# A helical minibinder against a histidine phosphatase family protein

The starting design is a 68-residue minibinder that lays its first and third helices, with nearby loops, against a histidine phosphatase family protein from Pseudomonadota.

Target sequence: MLRKIILLRHAKSSWEDPSLRDFDRPLSKRGMKDTKLIKVHITSLVKEVDEIYSSPSIRTSQTINELVPAFSHVNYLASLYLGDISIVLSLLGSIQTRIKTVMIVGHNPCIQEMMEIIWQKPVEKFPTCAVAVFSLQIGRSKTDKLIGNLEKFIKPSDFK

Starting binder sequence: QSLPGLEDEASRALFEAAVDAFNAFQRGEMSAEELRERLAELRRENPEQMELFNESGFRFFEEKAAKV

Modelled complex:
Amino acid sequence: MLRKIILLRHAKSSWEDPSLRDFDRPLSKRGMKDTKLIKVHITSLVKEVDEIYSSPSIRTSQTINELVPAFSHVNYLASLYLGDISIVLSLLGSIQTRIKTVMIVGHNPCIQEMMEIIWQKPVEKFPTCAVAVFSLQIGRSKTDKLIGNLEKFIKPSDFK
Amino acid sequence: QSLPGLEDEASRALFEAAVDAFNAFQRGEMSAEELRERLAELRRENPEQMELFNESGFRFFEEKAAKV
Repeated sequence: MLRKIILLRHAKSSWEDPSLRDFDRPLSKRGMKDTKLIKVHITSLVKEVDEIYSSPSIRTSQTINELVPAFSHVNYLASLYLGDISIVLSLLGSIQTRIKTVMIVGHNPCIQEMMEIIWQKPVEKFPTCAVAVFSLQIGRSKTDKLIGNLEKFIKPSDFK
Repeated sequence: QSLPGLEDEASRALFEAAVDAFNAFQRGEMSAEELRERLAELRRENPEQMELFNESGFRFFEEKAAKV
């Protein structure tokens, strides 16, 4: 049964090469620096992850490679790139009962909206490379809502 | 930051088909060679969709498939 959701927004991307399509934009130098700041604070957390669901963009893939380098099987979801949050939430609601901890890697506004839905509170800002950790409420037998308690919300600015 | 969406259902369906094929390969449901053949088939059969947004997304999976 799903018990923990980890939301990760990709690290800062580069606009240095205007000829690149959005899908192909890589992390900026600042984005790479931010992953190093965050990585040391999530070492134990990433070991708990059973499944990663990610947007199939270059910037999300590079963020995962930096933060979760040992994870070999990333599940790509077109809906995380396209911003179709209802499809993502539906997938989480039907996830296999053997899966306890998932990481969702995506973009704003989708990631911030997911945080607001799970937390049931407004979110002022979900910065790049930020990580939000939710423990899901246990005992909701027939509710379709994924509601959880925010256990941790860390951002690069916390460590600068 | 806005993410560009796909303009039509055919382009969206093609992008989703590429994603599904790659995920199936990762689950061991198809071989790396079968994945490469499937991606080549999707590219060959959908030339109009390849000129727009799907080219970049499709290349992402083709490059991952080529490394195995």

Every structure and effect on binding here is a computed best guess, and none has been measured.

On binder helix 1, F15 sits against target F23, P56, A78 and Y81, while N23 and Q26 hydrogen-bond to the target backbone at Y76 and V74. On helix 3, F60 reaches from target F23 across P56 to Y76, F61 lies alongside it, and S56 and R59 make polar contacts with target D24. The binder's N-terminal loop rests on target Y81 and L82. Each mutant is made from the best design so far, the baseline, and compared with it.

## Helix 1 and the approach to helix 3

Provided R12->V, V19->W and F53->W are present, the binder's hold on the target is predicted to loosen. In the baseline, binder R12 touches target L82, V19 lies against target Y76 and A78, and F53 meets target Y81. The mutant cannot be placed reliably on the target. The tryptophans may be too bulky, but no single mutation can be blamed, and the starting design stays.

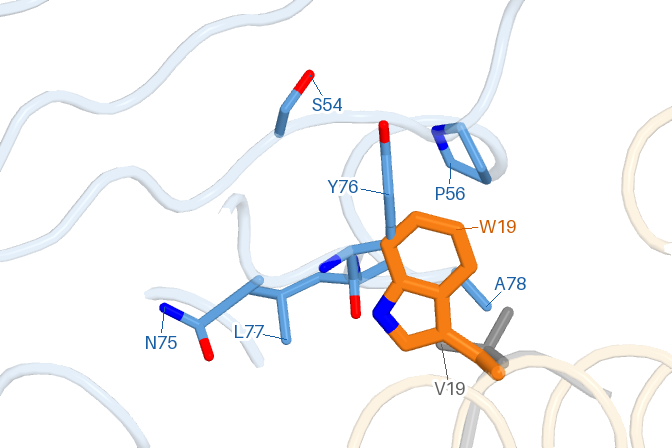
V19->W overlaid on the baseline pose near target Y76, L77 and A78, with the old side chain gray, the new one orange and target residues blue. Only one of the repeated predictions is pictured each time, with dashes for its possible hydrogen bonds; a bond that most other predictions lack is treated as absent in the text.

With L52->E applied, predicted binding is enhanced. Binder L52, in the loop before helix 3, holds target R21 through a backbone hydrogen bond. Glutamate instead lies against the arginine and forms a salt bridge with it, so the gain probably comes from giving that positive charge a partner. E52 joins the baseline.

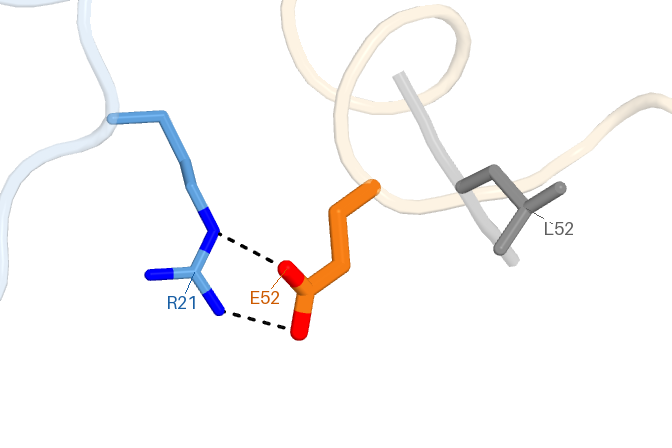
L52->E beside target R21.

## The surface around target P56 and Y76

The mutant carrying F60->W and F61->D is modelled as a looser binder than the baseline. Binder F60 ordinarily covers target F23, P56, S57, I58, S61 and Y76, with F61 also on target P56 and Y76. No dependable binding pose emerges for the mutant. Enlarging one ring and putting a charge on a largely nonpolar surface could each do harm, and neither is kept.

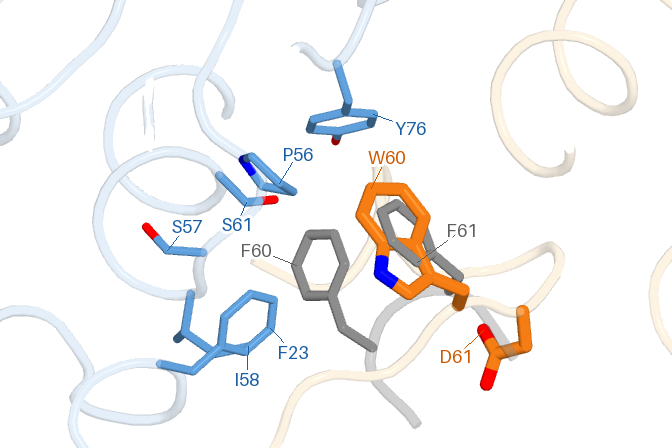
F60->W and F61->D overlaid on the baseline pose near target F23, P56 and Y76.

Here L3->F, V19->T and K64->L are examined, and predicted binding is enhanced by them. Binder F3 touches target Y81 as the leucine does. T19, similar in shape to valine, keeps target Y76 and A78 and adds L77. L64 gives up the lysine's hydrogen bond to target S61 but stays on Y76, a reasonable partner for a nonpolar side chain. Elsewhere, binder E16 and N23 gain packing against target A78 and Y76 respectively, and Q26 loses its backbone hydrogen bond to target H73. The credit cannot be divided, and all three mutations go forward.

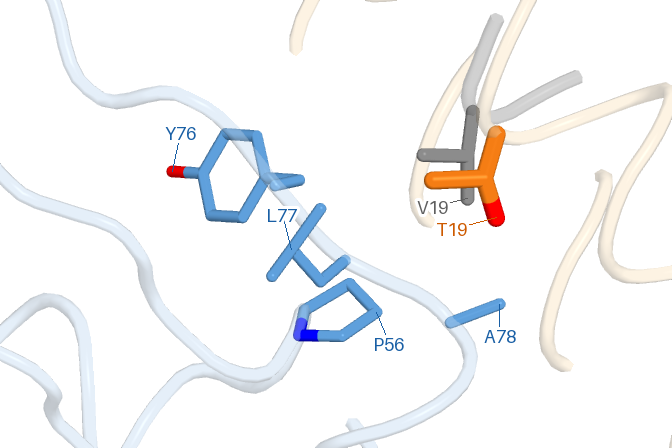
V19->T among target P56, Y76, L77 and A78.

Provided T19->W and F22->M are present, the binder's grip is expected to loosen sharply. Both baseline residues lean on target Y76, with T19 also against target L77 and A78, and the mutant finds no convincing placement. Tryptophan at binder position 19 again accompanies a loss, which suggests limited room there, although it is never tested alone. The baseline stands.

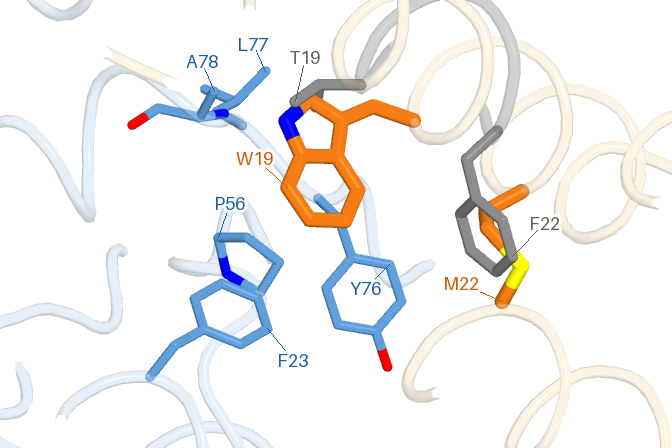
T19->W and F22->M near target Y76, L77 and A78.

## The aromatic centre around target F23

With F15->H applied, binding is presumably much reduced. In this baseline, binder F15 sits among target F23, P56, A78, Y81 and L82, a distinctly hydrophobic neighbourhood. The mutant's pose is too uncertain to read, but a smaller, more polar ring would probably fill the site less well and cost more to bury. F15 is retained.

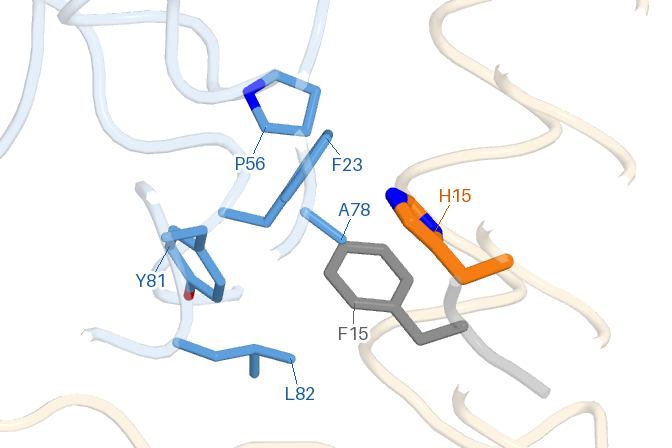
F15->H among target F23, P56, A78, Y81 and L82.

The combination of L6->Y, F15->Y and F53->R gives a far looser predicted binder than the baseline. Binder L6, F15 and F53 all touch target L82, and both phenylalanines also meet target F23 and Y81. The mutant has no trustworthy pose and is dropped. Added hydroxyls and a charge plausibly suit this greasy cluster poorly, though their separate effects are unknown.

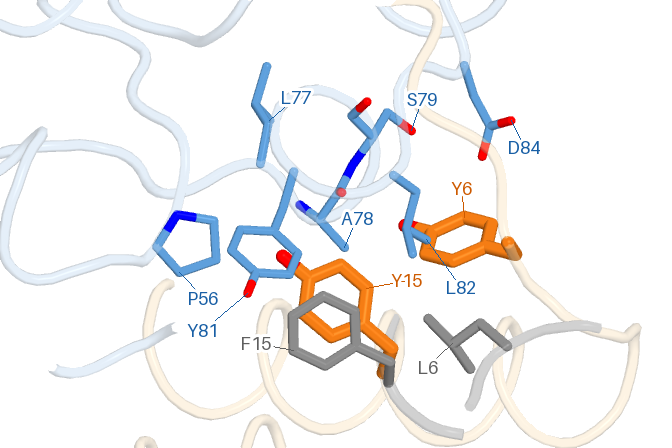
F15->Y and L6->Y overlaid on the baseline pose near target A78, Y81 and L82.

Here F60->L and F61->A are examined together, and computed binding is greatly diminished. In this baseline, binder F60 covers target F23, P56, S57 and I58, while F61 touches target P56. The new contacts cannot be assigned with confidence, but the smaller side chains would likely leave much of that surface uncovered. Both rings stay.

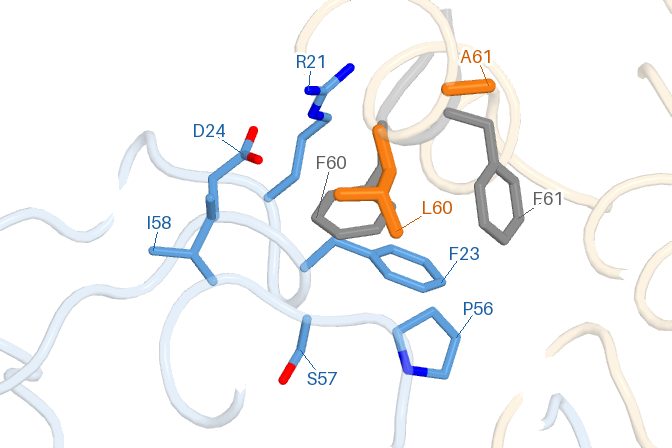
F60->L and F61->A overlaid on the baseline pose near target F23, P56, S57 and I58.

Provided F60->W is present, this time alone, the predicted hold weakens greatly. The phenylalanine's packing from target F23 to I58 gives way to an ill-defined complex. Being aromatic is evidently not enough at this position, and I suspect the larger indole does not fit. The baseline is unchanged.

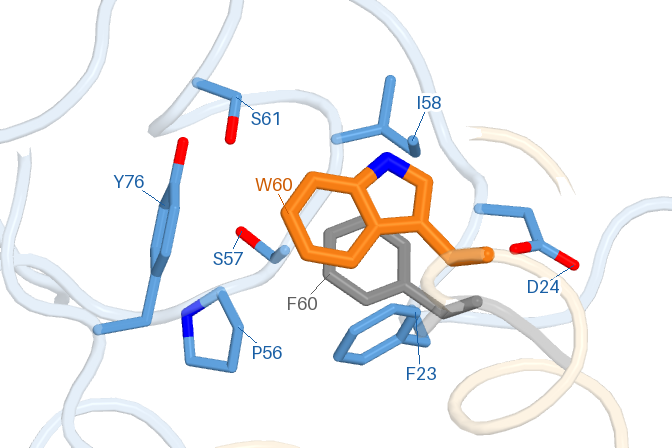
F60->W near target F23, P56, S57, I58 and Y76.

With F3->L and G57->V applied, modelled binding is enhanced. Binder position 3 returns to its original leucine and now touches target L82 as well as Y81. On helix 3, G57 only grazes target F23, whereas valine packs against the ring. Binder Q26 and F60 gain contact with target H73 and S61 respectively, while E16 loses target A78 and T19 loses target L77. Filling the space beside target F23 is an attractive explanation, but the valine is not tested alone. Both mutations enter the baseline.

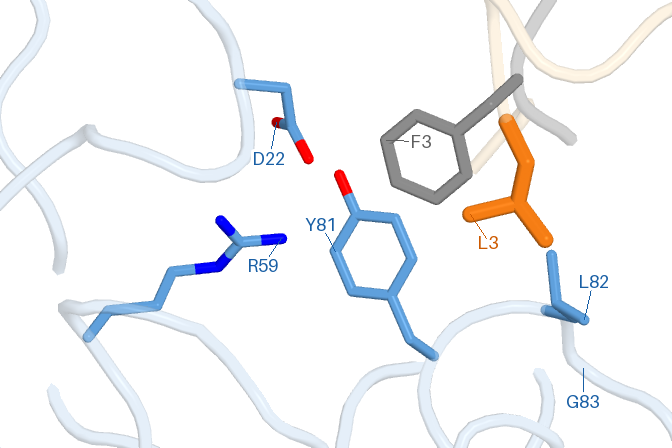
F3->L beside target Y81 and L82.

The mutant with R12->A and F61->M is predicted to be a much looser binder than the baseline. Binder R12 only brushes target L82, whereas F61 lies against target P56 and Y76. The mutant cannot be positioned with any certainty and is set aside. Loss of the flat ring seems the likelier cause, though the arginine may matter too.

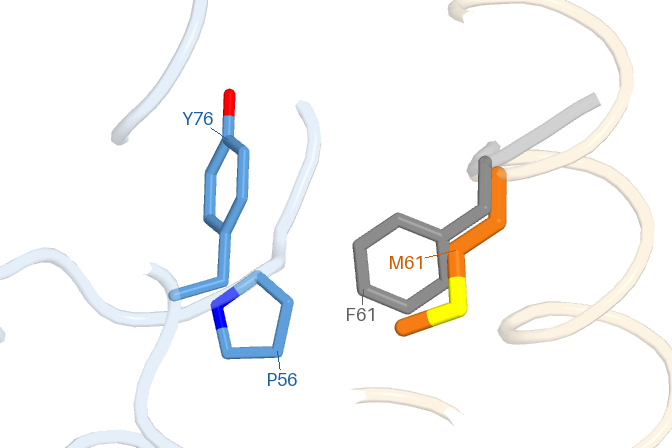
F61->M beside target P56 and Y76.

## Helices 2 and 3

Here E41->Q is examined, and predicted binding is essentially unaffected. This binder position is on helix 2, where neither glutamate nor glutamine makes lasting contact with the target, which probably explains why the charge matters so little. Binder T19 regains target L77 without evident benefit, and the baseline keeps E41.

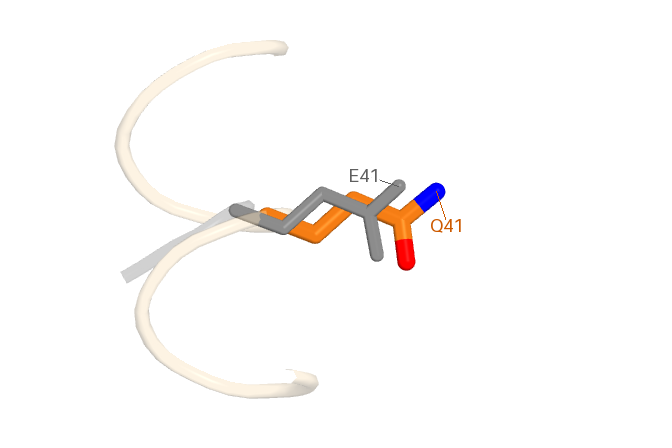
E41->Q, with no target residue near enough to be drawn.

Provided V57->M is present, the binder's hold is expected to slacken severely. Methionine still touches target F23, as valine does, and binder T19 picks up target L77, so the contacts do not explain the loss. A long, flexible side chain may fit this space less well than a compact one. V57 stays.

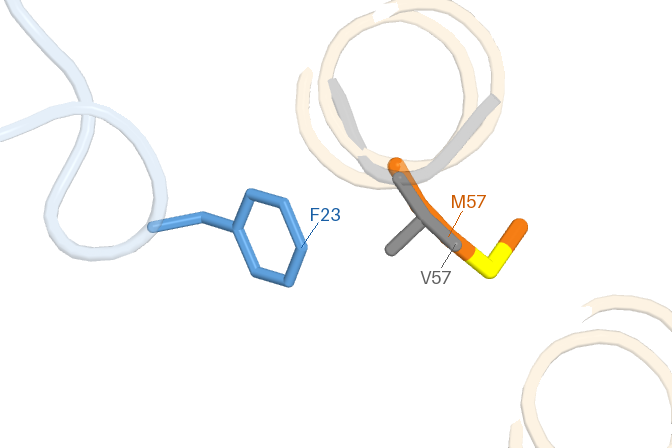
V57->M beside target F23.

With F60->L applied alone, binding is presumably far weaker. Binder F60 spans target F23, P56, S57, I58, S61 and Y76, but leucine reaches only F23. Further off, binder T19 gains target L77, and Q26 trades packing on target H73 for a backbone hydrogen bond. Together with the tryptophan result, this suggests a site closely matched to the size and shape of a phenyl ring, and F60 is kept.

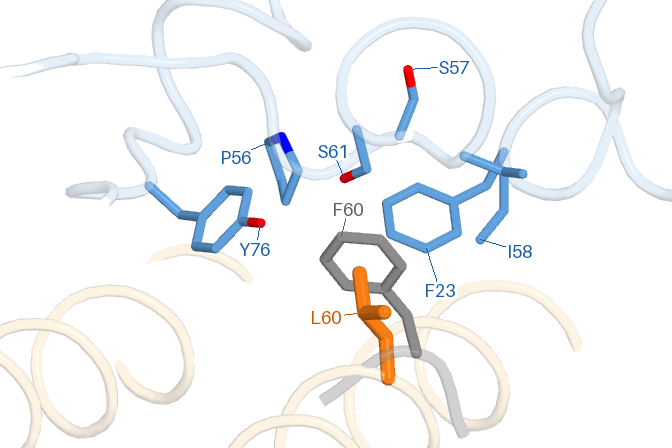
F60->L with target F23, P56, S57, I58, S61 and Y76.

## From target Y81 across to Y76

The pairing of L3->F and V57->I yields a looser predicted binder than the baseline. Binder F3 keeps target Y81 and L82, and I57 keeps target F23. Their neighbours change, however: binder F53 loses target F23 and Y81, and S56 loses its packing on target F23. The larger isoleucine may push this stretch of helix 3 away, but the phenylalanine could contribute as well. Neither is carried forward.

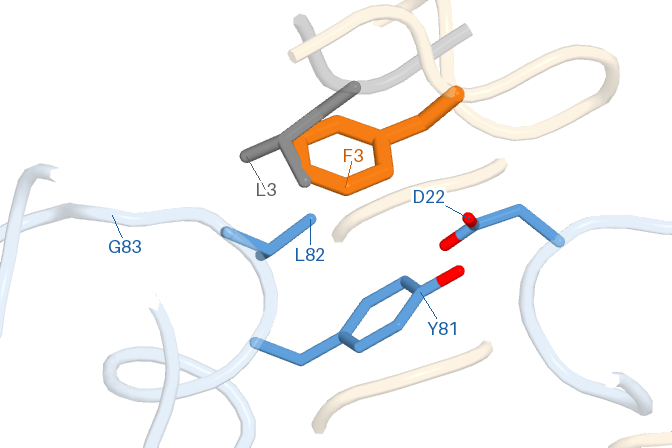
L3->F near target D22, Y81 and L82.

Here F15->R is examined, and modelled binding falls steeply. Of the phenylalanine's target partners, F23, P56, A78, Y81 and L82, arginine retains only A78. Binder F53 gains target A78 and L82, but T19 loses target Y76 and S56 loses its hydrogen bond to target D24. As with histidine, a polar group seems a poor replacement in this hydrophobic site, so F15 remains.

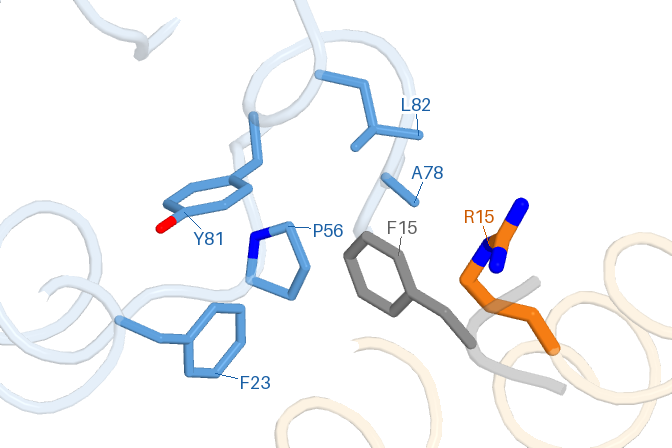
F15->R among target F23, P56, A78, Y81 and L82.

Provided F61->L is present, the hold on the target is predicted to loosen. Binder F61 rests on target P56 and Y76, while leucine makes no consistent contact. Binder R12 gains a salt bridge to target D84, T19 reaches target P56 and N23 reaches target N75, but L3 loses target Y81. The new contacts apparently do not make up for the ring's reach, and the baseline keeps F61.

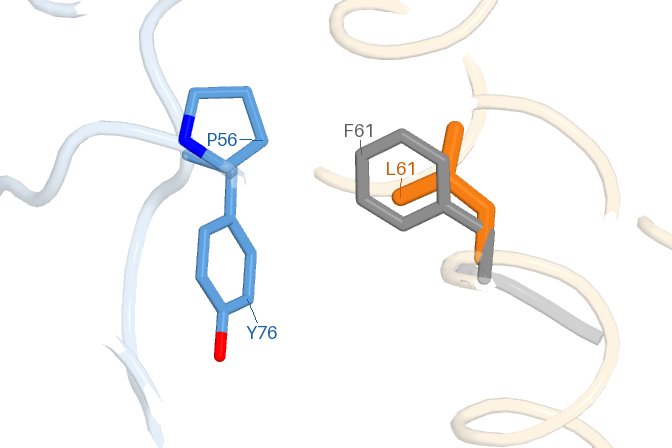
F61->L near target P56 and Y76.

With F53->Y applied, computed binding is reduced. Tyrosine preserves the packing on target F23 and Y81, and also touches target D22 and hydrogen-bonds to its backbone. These contacts do not account for the decline, though stripping water from the hydroxyl may cost more than the new bond returns. Binder F53 is retained.

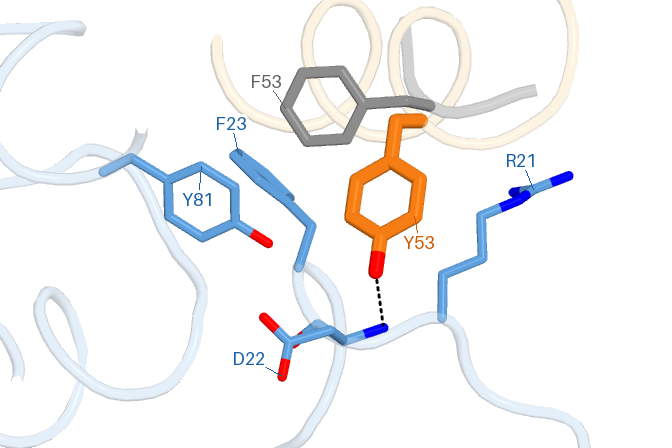
F53->Y near target R21, D22, F23 and Y81.

## The whole interface

The best design is the baseline established by F3->L and G57->V. It differs from the start by V19->T, L52->E, G57->V and K64->L, and is predicted to bind far better, with a confidently modelled interface.

Final binder sequence: QSLPGLEDEASRALFEAATDAFNAFQRGEMSAEELRERLAELRRENPEQMEEFNESVFRFFEELAAKV

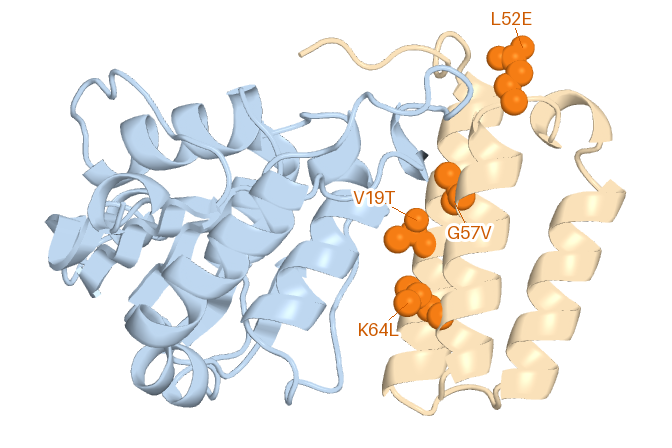
The final complex, with the target pale blue, the binder pale orange and side chains that differ from the start as orange spheres.

The predictions favor a binder that covers the target's hydrophobic surface at F23, P56, Y76, Y81 and L82 with phenylalanines at binder positions 15, 53, 60 and 61. F15 and F60 look the most demanding, since every single substitution tried there brings a large predicted loss. Binder L3 and L6 cover the end of that surface at target L82. Hydrogen bonds from binder N23 and Q26 to the target backbone, and from S56 to target D24, persist in the best design, although those positions are untested.

Around the rings, the predictions favor glutamate at binder position 52 beside target R21, though the final model shows packing there without the earlier salt bridge. They also favor a compact valine at 57, a small threonine at 19 and leucine at 64, each of which arrives alongside other mutations. They argue against polar or charged replacements for the central phenylalanines, tryptophan at 60 and probably at 19, leucine at 60 or 61, and side chains larger than valine at 57.